A tryptophan, the first of an adjacent pair on one helix, was the landmark of our site. It belonged to a DUF6879 domain-containing protein from Actinomycetes, the target for a minibinder of 68 residues.

The target sequence was: MGTPLTNEKFEDLLAAATSSAVHLELRDAYMADASFVAWLETGDVSTDANDEWWISTVGKAVSRGVDVRRARIVSEPLSDYTRWLWECTDSVNLTAGEQVRWLPRHRSAGLLTPPSDFWVFDSAVLVWNHFAGDGEWAGNEVTRDKSLVAQCSTAFAAVWQRAIDHGEYRPS

The binder began as: EINLKELTIERKDGPLDNPTRYHFYDKDGKQQALLSLMLKAATLAKKDKDGKYRKEILRESEAKELIQ

This is the structural model for those sequences.
């Protein structure tokens, strides 16, 4: 069994952030969890303990003045997974204080993005999030390489500028 | 009426911003429940007798008993 790549922990990086935390998500599916599989049966979007932890943790960063942004590049028609995320965004991500935008993949022509999901903290720390082909977690990598940070920050900004604010996004 | 103690468990780790997941399989290899455990709380999705997942929030102690 492969050991996940480990360096600095996400929670510690978020707690140390002082100005910004931006996240680019590129997949149509990630790790299926208990709330997702229940949603498939009933449409239940109630928050769970993981959501409460997220709201508290990110909320602390936002309260310190950290600008937290999430851009999701998605294929339309939405997969079940991304439709579930879309339905939960108000009660989880927006409640936590994130700004969330959506970019349908067919509207992304001409944008250059890295191949993997990432976070950038304070325009200084880049965290790659790796996933296996089936969407399972495969680890992360942390780097402060100025060239990579700058390239990912530029890619995020370009996606963000074109992406649709969550309140205005009406997926198909 | 699924008895989780009789099922085979597979643990899949996640990052700190996602739960550790425990998949419960019957002897035919079909998933019957999924437990998402995050720090002090857990969410269980368990198939009922009609094969439909039902969601339940568990305390950490309850979840840990299921994955013993």
């Amino acid at each position: 069994m492969g050991t996940p790549l480990t360096n600095e922990k996400f929670e510690d990086l978020l707690a140390a952030a002082t100005s910004s935390a931006v996240h680019l998500e590129l997949r149509d599916a990630y790790m299926a969890d208990a709330s997702f599989v229940a949603w498939l049966e009933t449409g239940d979007v109630s928050t769970d303990a993981n959501d409460e932890w997220w709201i508290s943790t990110v909320g602390k960063a936002v309260s310190r003045g950290v600008d937290v942004r999430r851009a999701r590049i998605v294929s339309e028609p939405l997969s079940d997974y991304t439709r579930w995320l879309w339905e939960c965004t108000d009660s989880v991500n927006l409640t936590a204080g994130e700004q969330v935008r959506w970019l349908p993949r067919h509207r992304s022509a001409g944008l250059l993005t890295p191949p993997s999901d990432f976070w950038v903290f304070d325009s200084a720390v880049l965290v790659w999030n790796h996933f296996a082909g089936d969407g399972e977690w495969a680890g992360n990598e942390v780097t402060r390489d100025k060239s990579l940070v700058a390239q990912c920050s530029t890619a995020f900004a370009a996606v963000w500028q074109r992406a649709i604010d969550h309140g205005e996004y009406r997926p198909s | 009426e699924i008895n989780l103690k009789e099922l085979t468990i597979e643990r899949k780790d996640g990052p700190l911003d996602n739960p550790t997941r425990y998949h419960f399989y019957d002897k035919d290899g079909k998933q019957q429940a999924l437990l998402s455990l995050m720090l002090k709380a857990a969410t269980l999705a368990k198939k009922d007798k009609d094969g439909k997942y039902r969601k339940e929030i568990l305390r950490e102690s309850e979840a840990k008993e299921l994955i013993q």

Every structure and binding outcome here was computed, and none was measured. Each mutant was built on the best design so far, which I'll call the template, and every swap was in the binder.

## Position 43

We began with threonine 43 to lysine, on the fourth strand, where the threonine lay against target Ala34 and Asp48. This variant was predicted to be a far weaker binder than the template. The model could not place it reliably; perhaps lysine was too long for the space.

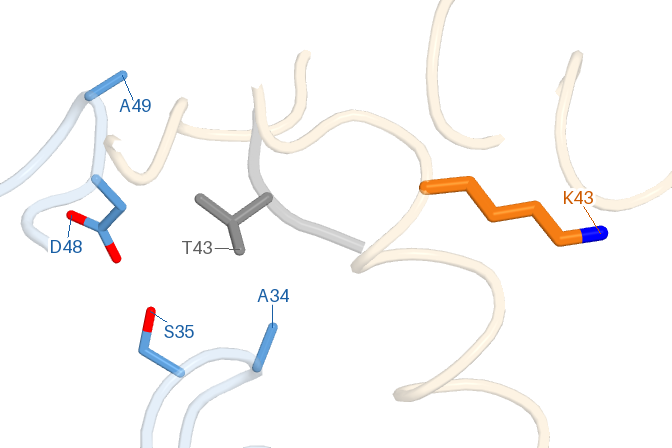
Threonine 43 (gray) to lysine (orange), overlaid on the template's pose, with target Ala34 and Asp48 in blue. Only one of the repeated predictions is pictured each time, with dashes for its possible hydrogen bonds; the discussion ignores those that don't recur across predictions.

## Positions 39, 44 and 55

Next came leucine 39 to tyrosine, leucine 44 to aspartate and lysine 55 to histidine. Leu39 touched target Trp53, Leu44 grazed target Ala34, and Lys55 hydrogen-bonded to target Ser35 and Ser46. In the model, these swaps appeared to leave the binder much worse at binding. No trustworthy complex emerged, and no single swap could be blamed.

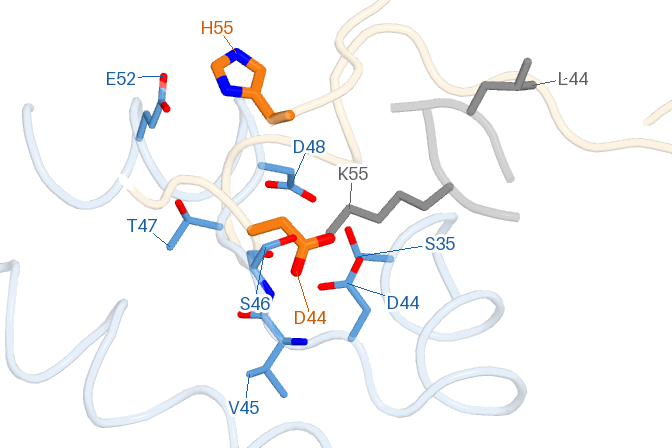
Lysine 55 to histidine and leucine 44 to aspartate, overlaid on the template's pose near target Ser35, Ser46 and Asp48.

## Position 55

Lysine 55 to leucine changed only that fifth-strand residue, which also rested on target Ala38. The mutant was predicted to stick less well than the template. Leucine touched target Ala34 and Ala38 but could not hydrogen-bond to the serines, which probably explained the loss.

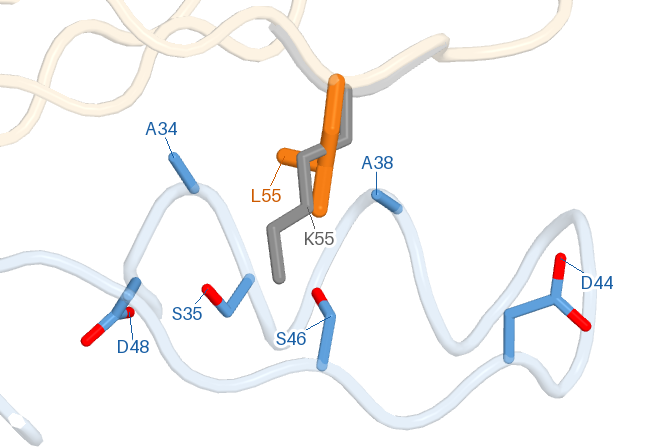
Lysine 55 to leucine, with target Ala34, Ser35, Ala38 and Ser46.

## Position 53

On the same strand, tyrosine 53 to methionine replaced a ring lying against target Val37 and Glu41. On this prediction, binding would be about the same. Methionine reached both partners, suggesting that the ring was dispensable, but the template kept its tyrosine.

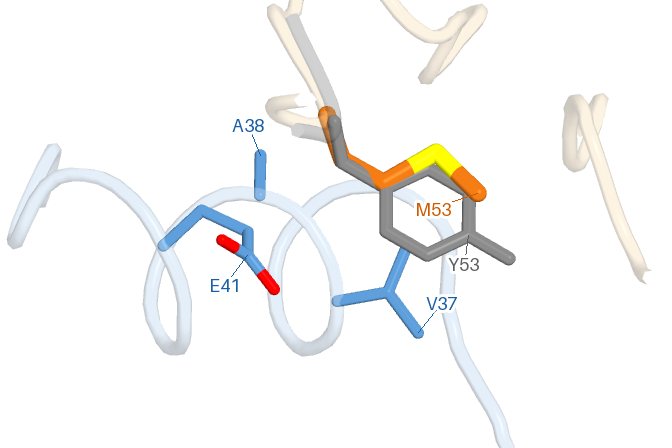
Tyrosine 53 to methionine, with target Val37 and Glu41.

## Position 55 again

Lysine 55 to aspartate reversed the charge facing target Ser35 and Ser46. This variant was a far weaker predicted binder than the template, with no dependable placement. Aspartate was probably too short, and may have been repelled by target Asp44 and Asp48.

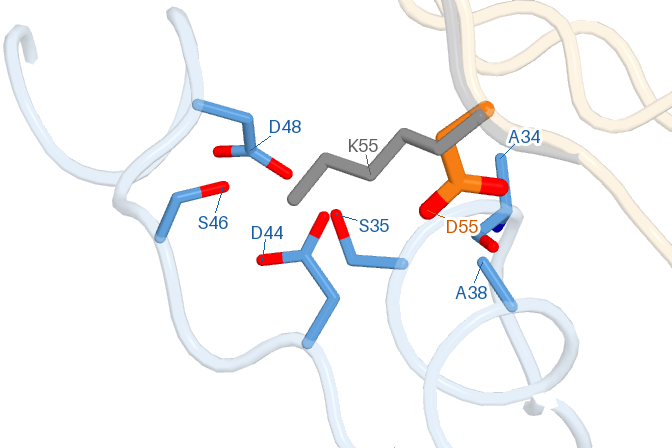
Lysine 55 to aspartate, overlaid on the template's pose near target Ser35, Asp44 and Asp48.

## Position 12

Lysine 12 to glutamate altered a first-strand residue touching target Glu136. In the model, this seemed to leave the binder much poorer at binding. Its position became uncertain, plausibly because the two glutamates repelled each other.

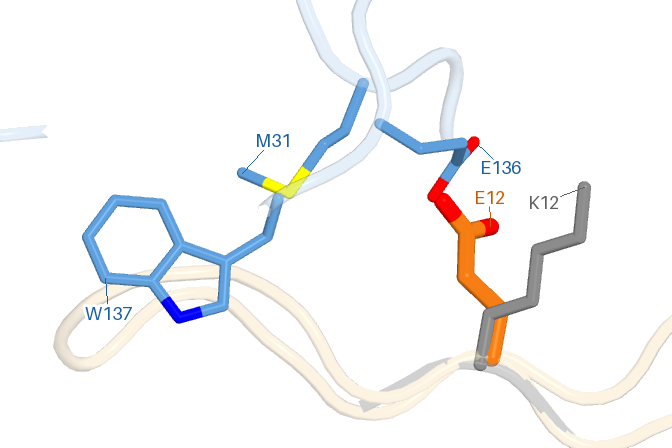
Lysine 12 to glutamate, overlaid on the template's pose near target Glu136 and Trp137.

## Position 39

Leucine 39 to histidine took us back to the loop against our landmark, target Trp53. The binder bearing it was predicted to stick better, and became the template. Histidine touched the same tryptophan, so the contacts alone did not explain the gain.

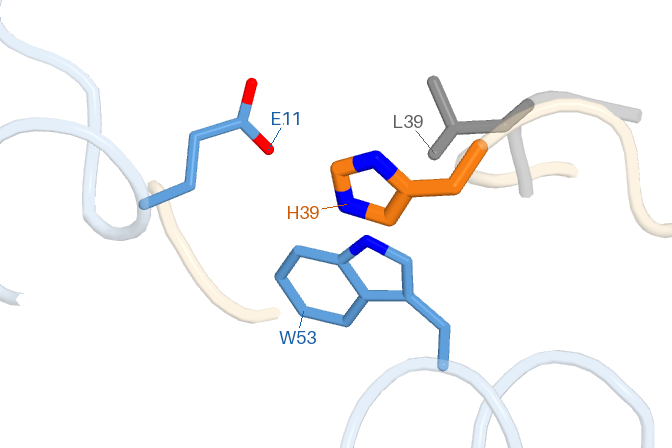
Leucine 39 to histidine, with target Glu11 and Trp53.

## Position 17

Aspartate 17 to asparagine neutralized a loop residue that just brushed target Trp54. The prediction left binding essentially unchanged, and aspartate stayed. Asparagine met target Trp53 and Trp54, and its backbone hydrogen-bonded to target Asn7. Apparently the charge mattered little in this template.

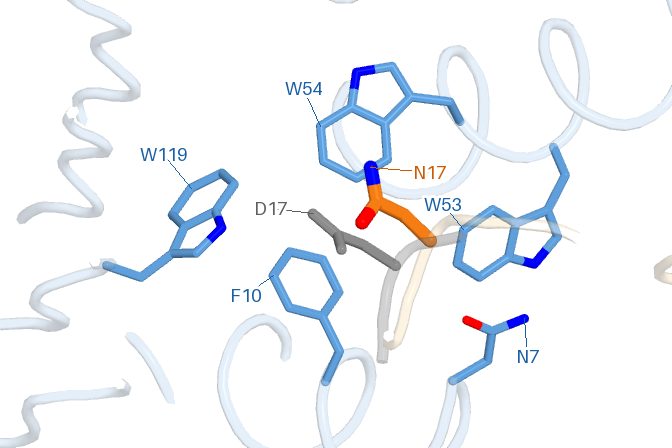
Aspartate 17 to asparagine, with target Asn7, Trp53 and Trp54.

## Positions 14, 39 and 41

This mutant combined glycine 14 to leucine, histidine 39 to valine and alanine 41 to tyrosine, all in loops. Gly14 skimmed target Met31 and Trp137, His39 touched target Trp53, and Ala41 met target Ala49. The variant was computed to be a far weaker binder. It had no reliable placement; crowding or lost loop flexibility might have contributed.

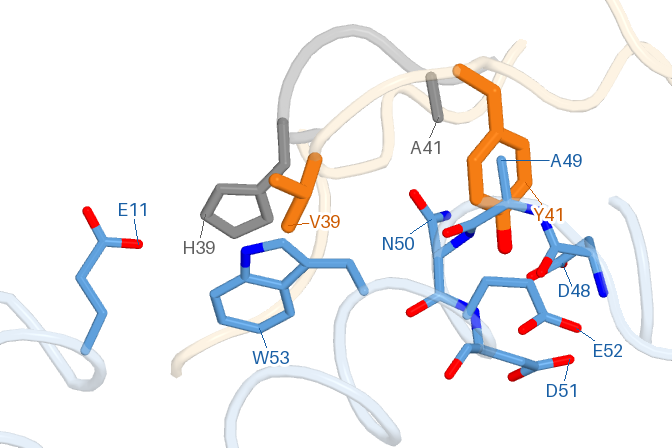
Alanine 41 to tyrosine and histidine 39 to valine, overlaid on the template's pose near target Ala49 and Trp53.

## Positions 15, 16 and 56

Then came proline 15 to glycine, leucine 16 to methionine and glutamate 56 to glutamine. In their loop, Pro15 touched target Met31 and Trp137, and Leu16 touched target Phe10; Glu56 had no lasting target partner. In the model, the binder appeared better at binding, and all three swaps entered the template.

Met16 reached target Leu5, Phe10, Trp119, Val127 and Asn140, while Gly15 only grazed the surface and Gln56 stayed clear. Binder Asp17 gained a hydrogen bond to target Asn129, and binder Thr43 one to the backbone of target Ala49. A looser loop may have let methionine settle into a largely hydrophobic pocket, though no swap was tested alone.

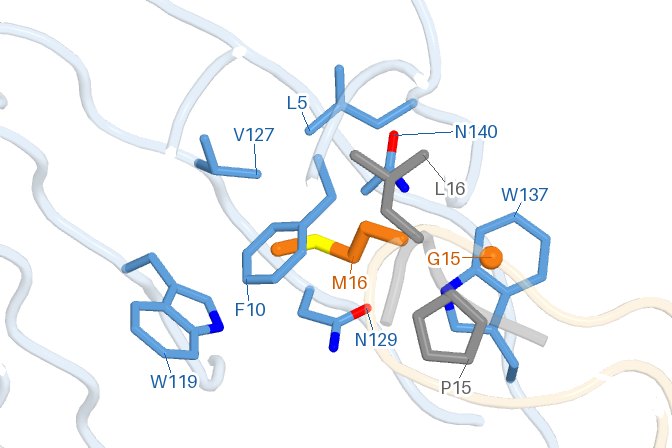
Leucine 16 to methionine and proline 15 to glycine, with target Phe10, Trp119, Val127 and Asn140.

## Position 8

Threonine 8 to aspartate changed a first-strand residue without a regular target contact. The mutant was expected to stick about as well as the template, and was not kept. Aspartate also stayed clear of the target, which was probably why.

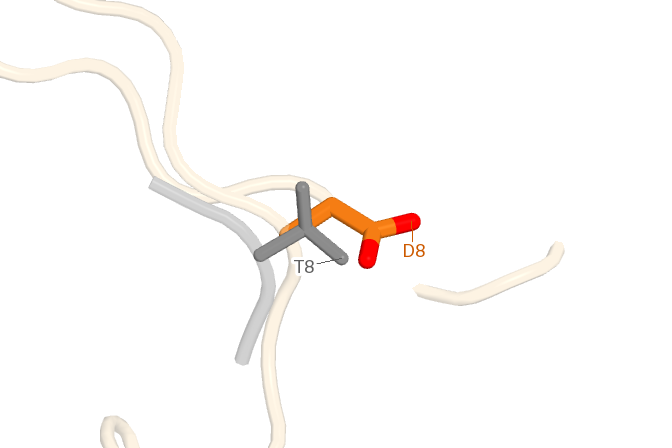
Threonine 8 to aspartate, with no target residue close enough to draw.

## Position 37

Leucine 37 to glutamine replaced a third-strand residue that also lacked a consistent partner. On this prediction, binding would be stronger, so the swap joined the template. Glutamine brushed target Asn50, and binder Lys52 picked up contact with target Glu41. An amide may have suited that polar edge, though such light contact explained little.

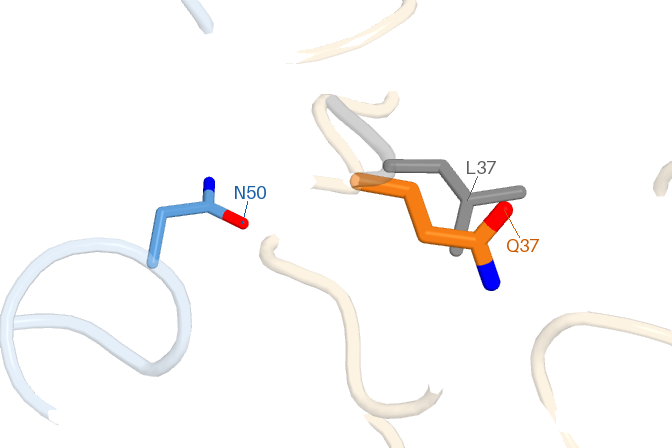
Leucine 37 to glutamine, with target Asn50.

## Position 46

Lysine 46 to isoleucine removed a fourth-strand charge with no persistent target contact. This variant was much like the template in predicted binding, and was set aside. Isoleucine found no partner either, so the position probably lay outside the interface.

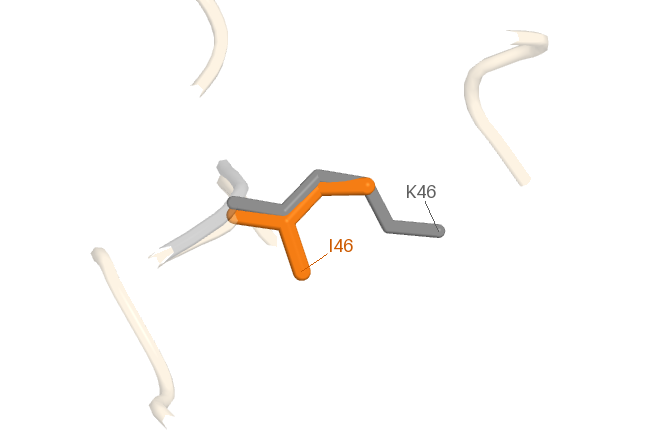
Lysine 46 to isoleucine, with no target residue within drawing range.

## Positions 13, 42 and 57

Aspartate 13 to phenylalanine came with alanine 42 to threonine and isoleucine 57 to tryptophan. Asp13 lay against target Trp137, Ala42 grazed target Ala49, and Ile57 touched target Asp48. In the model, these swaps appeared to leave the binder worse at binding.

Trp57 spread over target Asp48, Ala49 and Glu52 and hydrogen-bonded to the backbone of target Thr47, while Phe13 and Thr42 made only glancing contact. Binder Met16 lost its backbone hydrogen bond to target Asn140, so losses elsewhere may have outweighed the added packing.

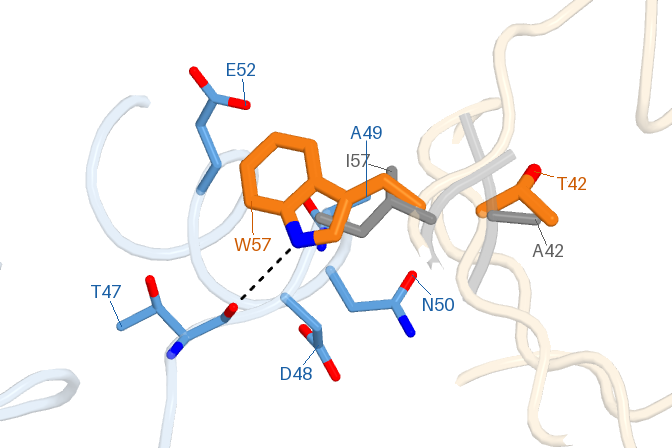
Isoleucine 57 to tryptophan and alanine 42 to threonine, with target Thr47, Asp48, Ala49 and Glu52.

## Positions 36, 42 and 55

Here we had serine 36 to aspartate, alanine 42 to lysine and lysine 55 to arginine. Ser36 hydrogen-bonded to the backbone of target Ala34 and, through its own backbone, to target Asn50. Ala42 skimmed target Ala49, and Lys55 held target Ser35 and Ser46. The mutant was predicted to stick far worse than the template.

Arg55 kept the serine bonds and added a salt bridge to target Asp44, while Lys42 found no partner. Asp36 lost the bond to target Asn50 and sat beside target Asp33, making repulsion a plausible but untested cause.

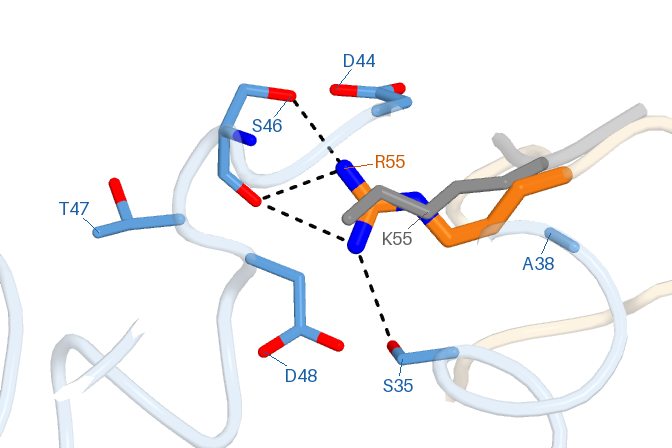
Lysine 55 to arginine, with target Ser35, Asp44 and Ser46.

## Positions 12, 14 and 15

This mutant carried lysine 12 to asparagine, glycine 14 to proline and glycine 15 to alanine. The lysine touched target Glu136, and both glycines brushed target Trp137. On this prediction, binding would be much weaker.

Pro14 and Ala15 pressed against target Trp137, but Asn12 scarcely reached target Glu136, and binder Met16 lost its bond to target Asn140. Loop stiffening, the missing positive charge, or both could have been responsible.

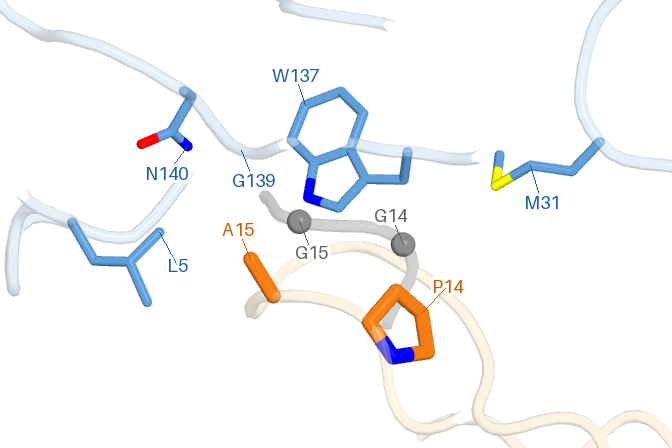
Glycine 15 to alanine and glycine 14 to proline, with target Met31, Trp137 and Asn140.

## Position 36

Serine 36 to glutamine lengthened the third-strand residue bonded to target Ala34 and Asn50. This variant was a weaker predicted binder than the template. Glutamine kept the first bond and added one to target Asp48, but lost the one to target Asn50. Binder Met16 and Asp17 also lost bonds to target Asn140 and Trp119, respectively. Like aspartate, glutamine may have been too bulky here.

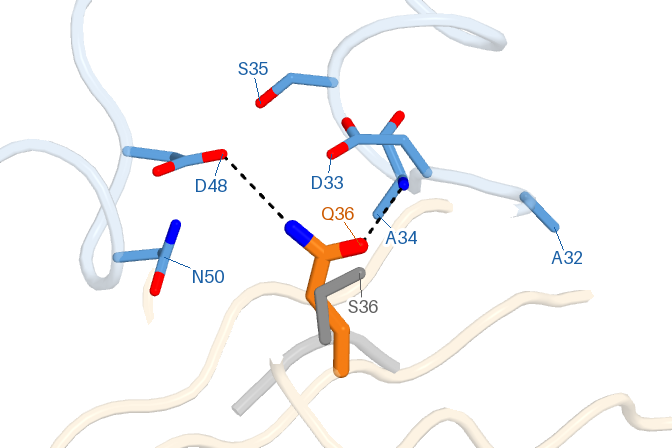
Serine 36 to glutamine, with target Asp33, Ala34, Asp48 and Asn50.

## What the predictions favored

The best design carried proline 15 to glycine, leucine 16 to methionine, leucine 37 to glutamine, leucine 39 to histidine and glutamate 56 to glutamine. It was predicted to bind far better than the starting design, with a confidently modelled interface.

Its sequence was: EINLKELTIERKDGGMDNPTRYHFYDKDGKQQALLSQMHKAATLAKKDKDGKYRKQILRESEAKELIQ

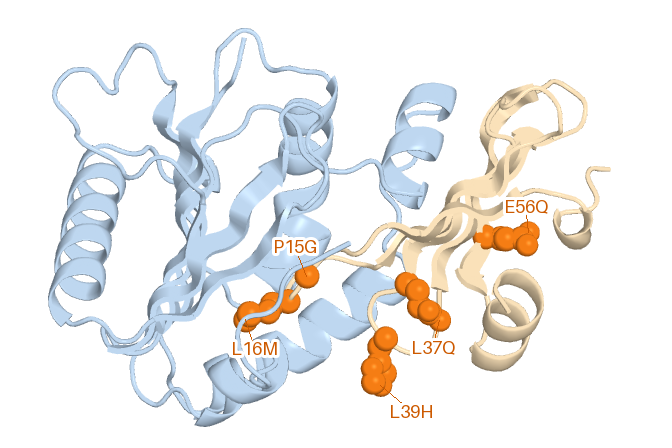
The whole final complex, with the target pale blue, the binder pale orange and the changed side chains as orange spheres.

So what did this target want? The predictions favored a flexible, glycine-containing loop that set binder Met16 among target Phe10, Leu13 and Val127, with binder Asp17 hydrogen-bonding to target Trp119 and Asn129. They favored histidine at 39 against target Trp53, and polar glutamine at 37. Around target Ala34, they preferred small polar side chains, serine at 36 and threonine at 43, while either tyrosine or methionine at 53 covered target Val37. They also favored lysine at 12 beside target Glu136, and lysine at 55 reaching target Ser35 and Ser46.

The things to avoid, on these predictions, were negative charge at binder positions 12 and 55, a purely hydrophobic residue at 55, and long side chains at 36 or 43. Less certainly, because those swaps came in groups, they also argued against an acid at 36 and against stiffening the loop at 14 and 15.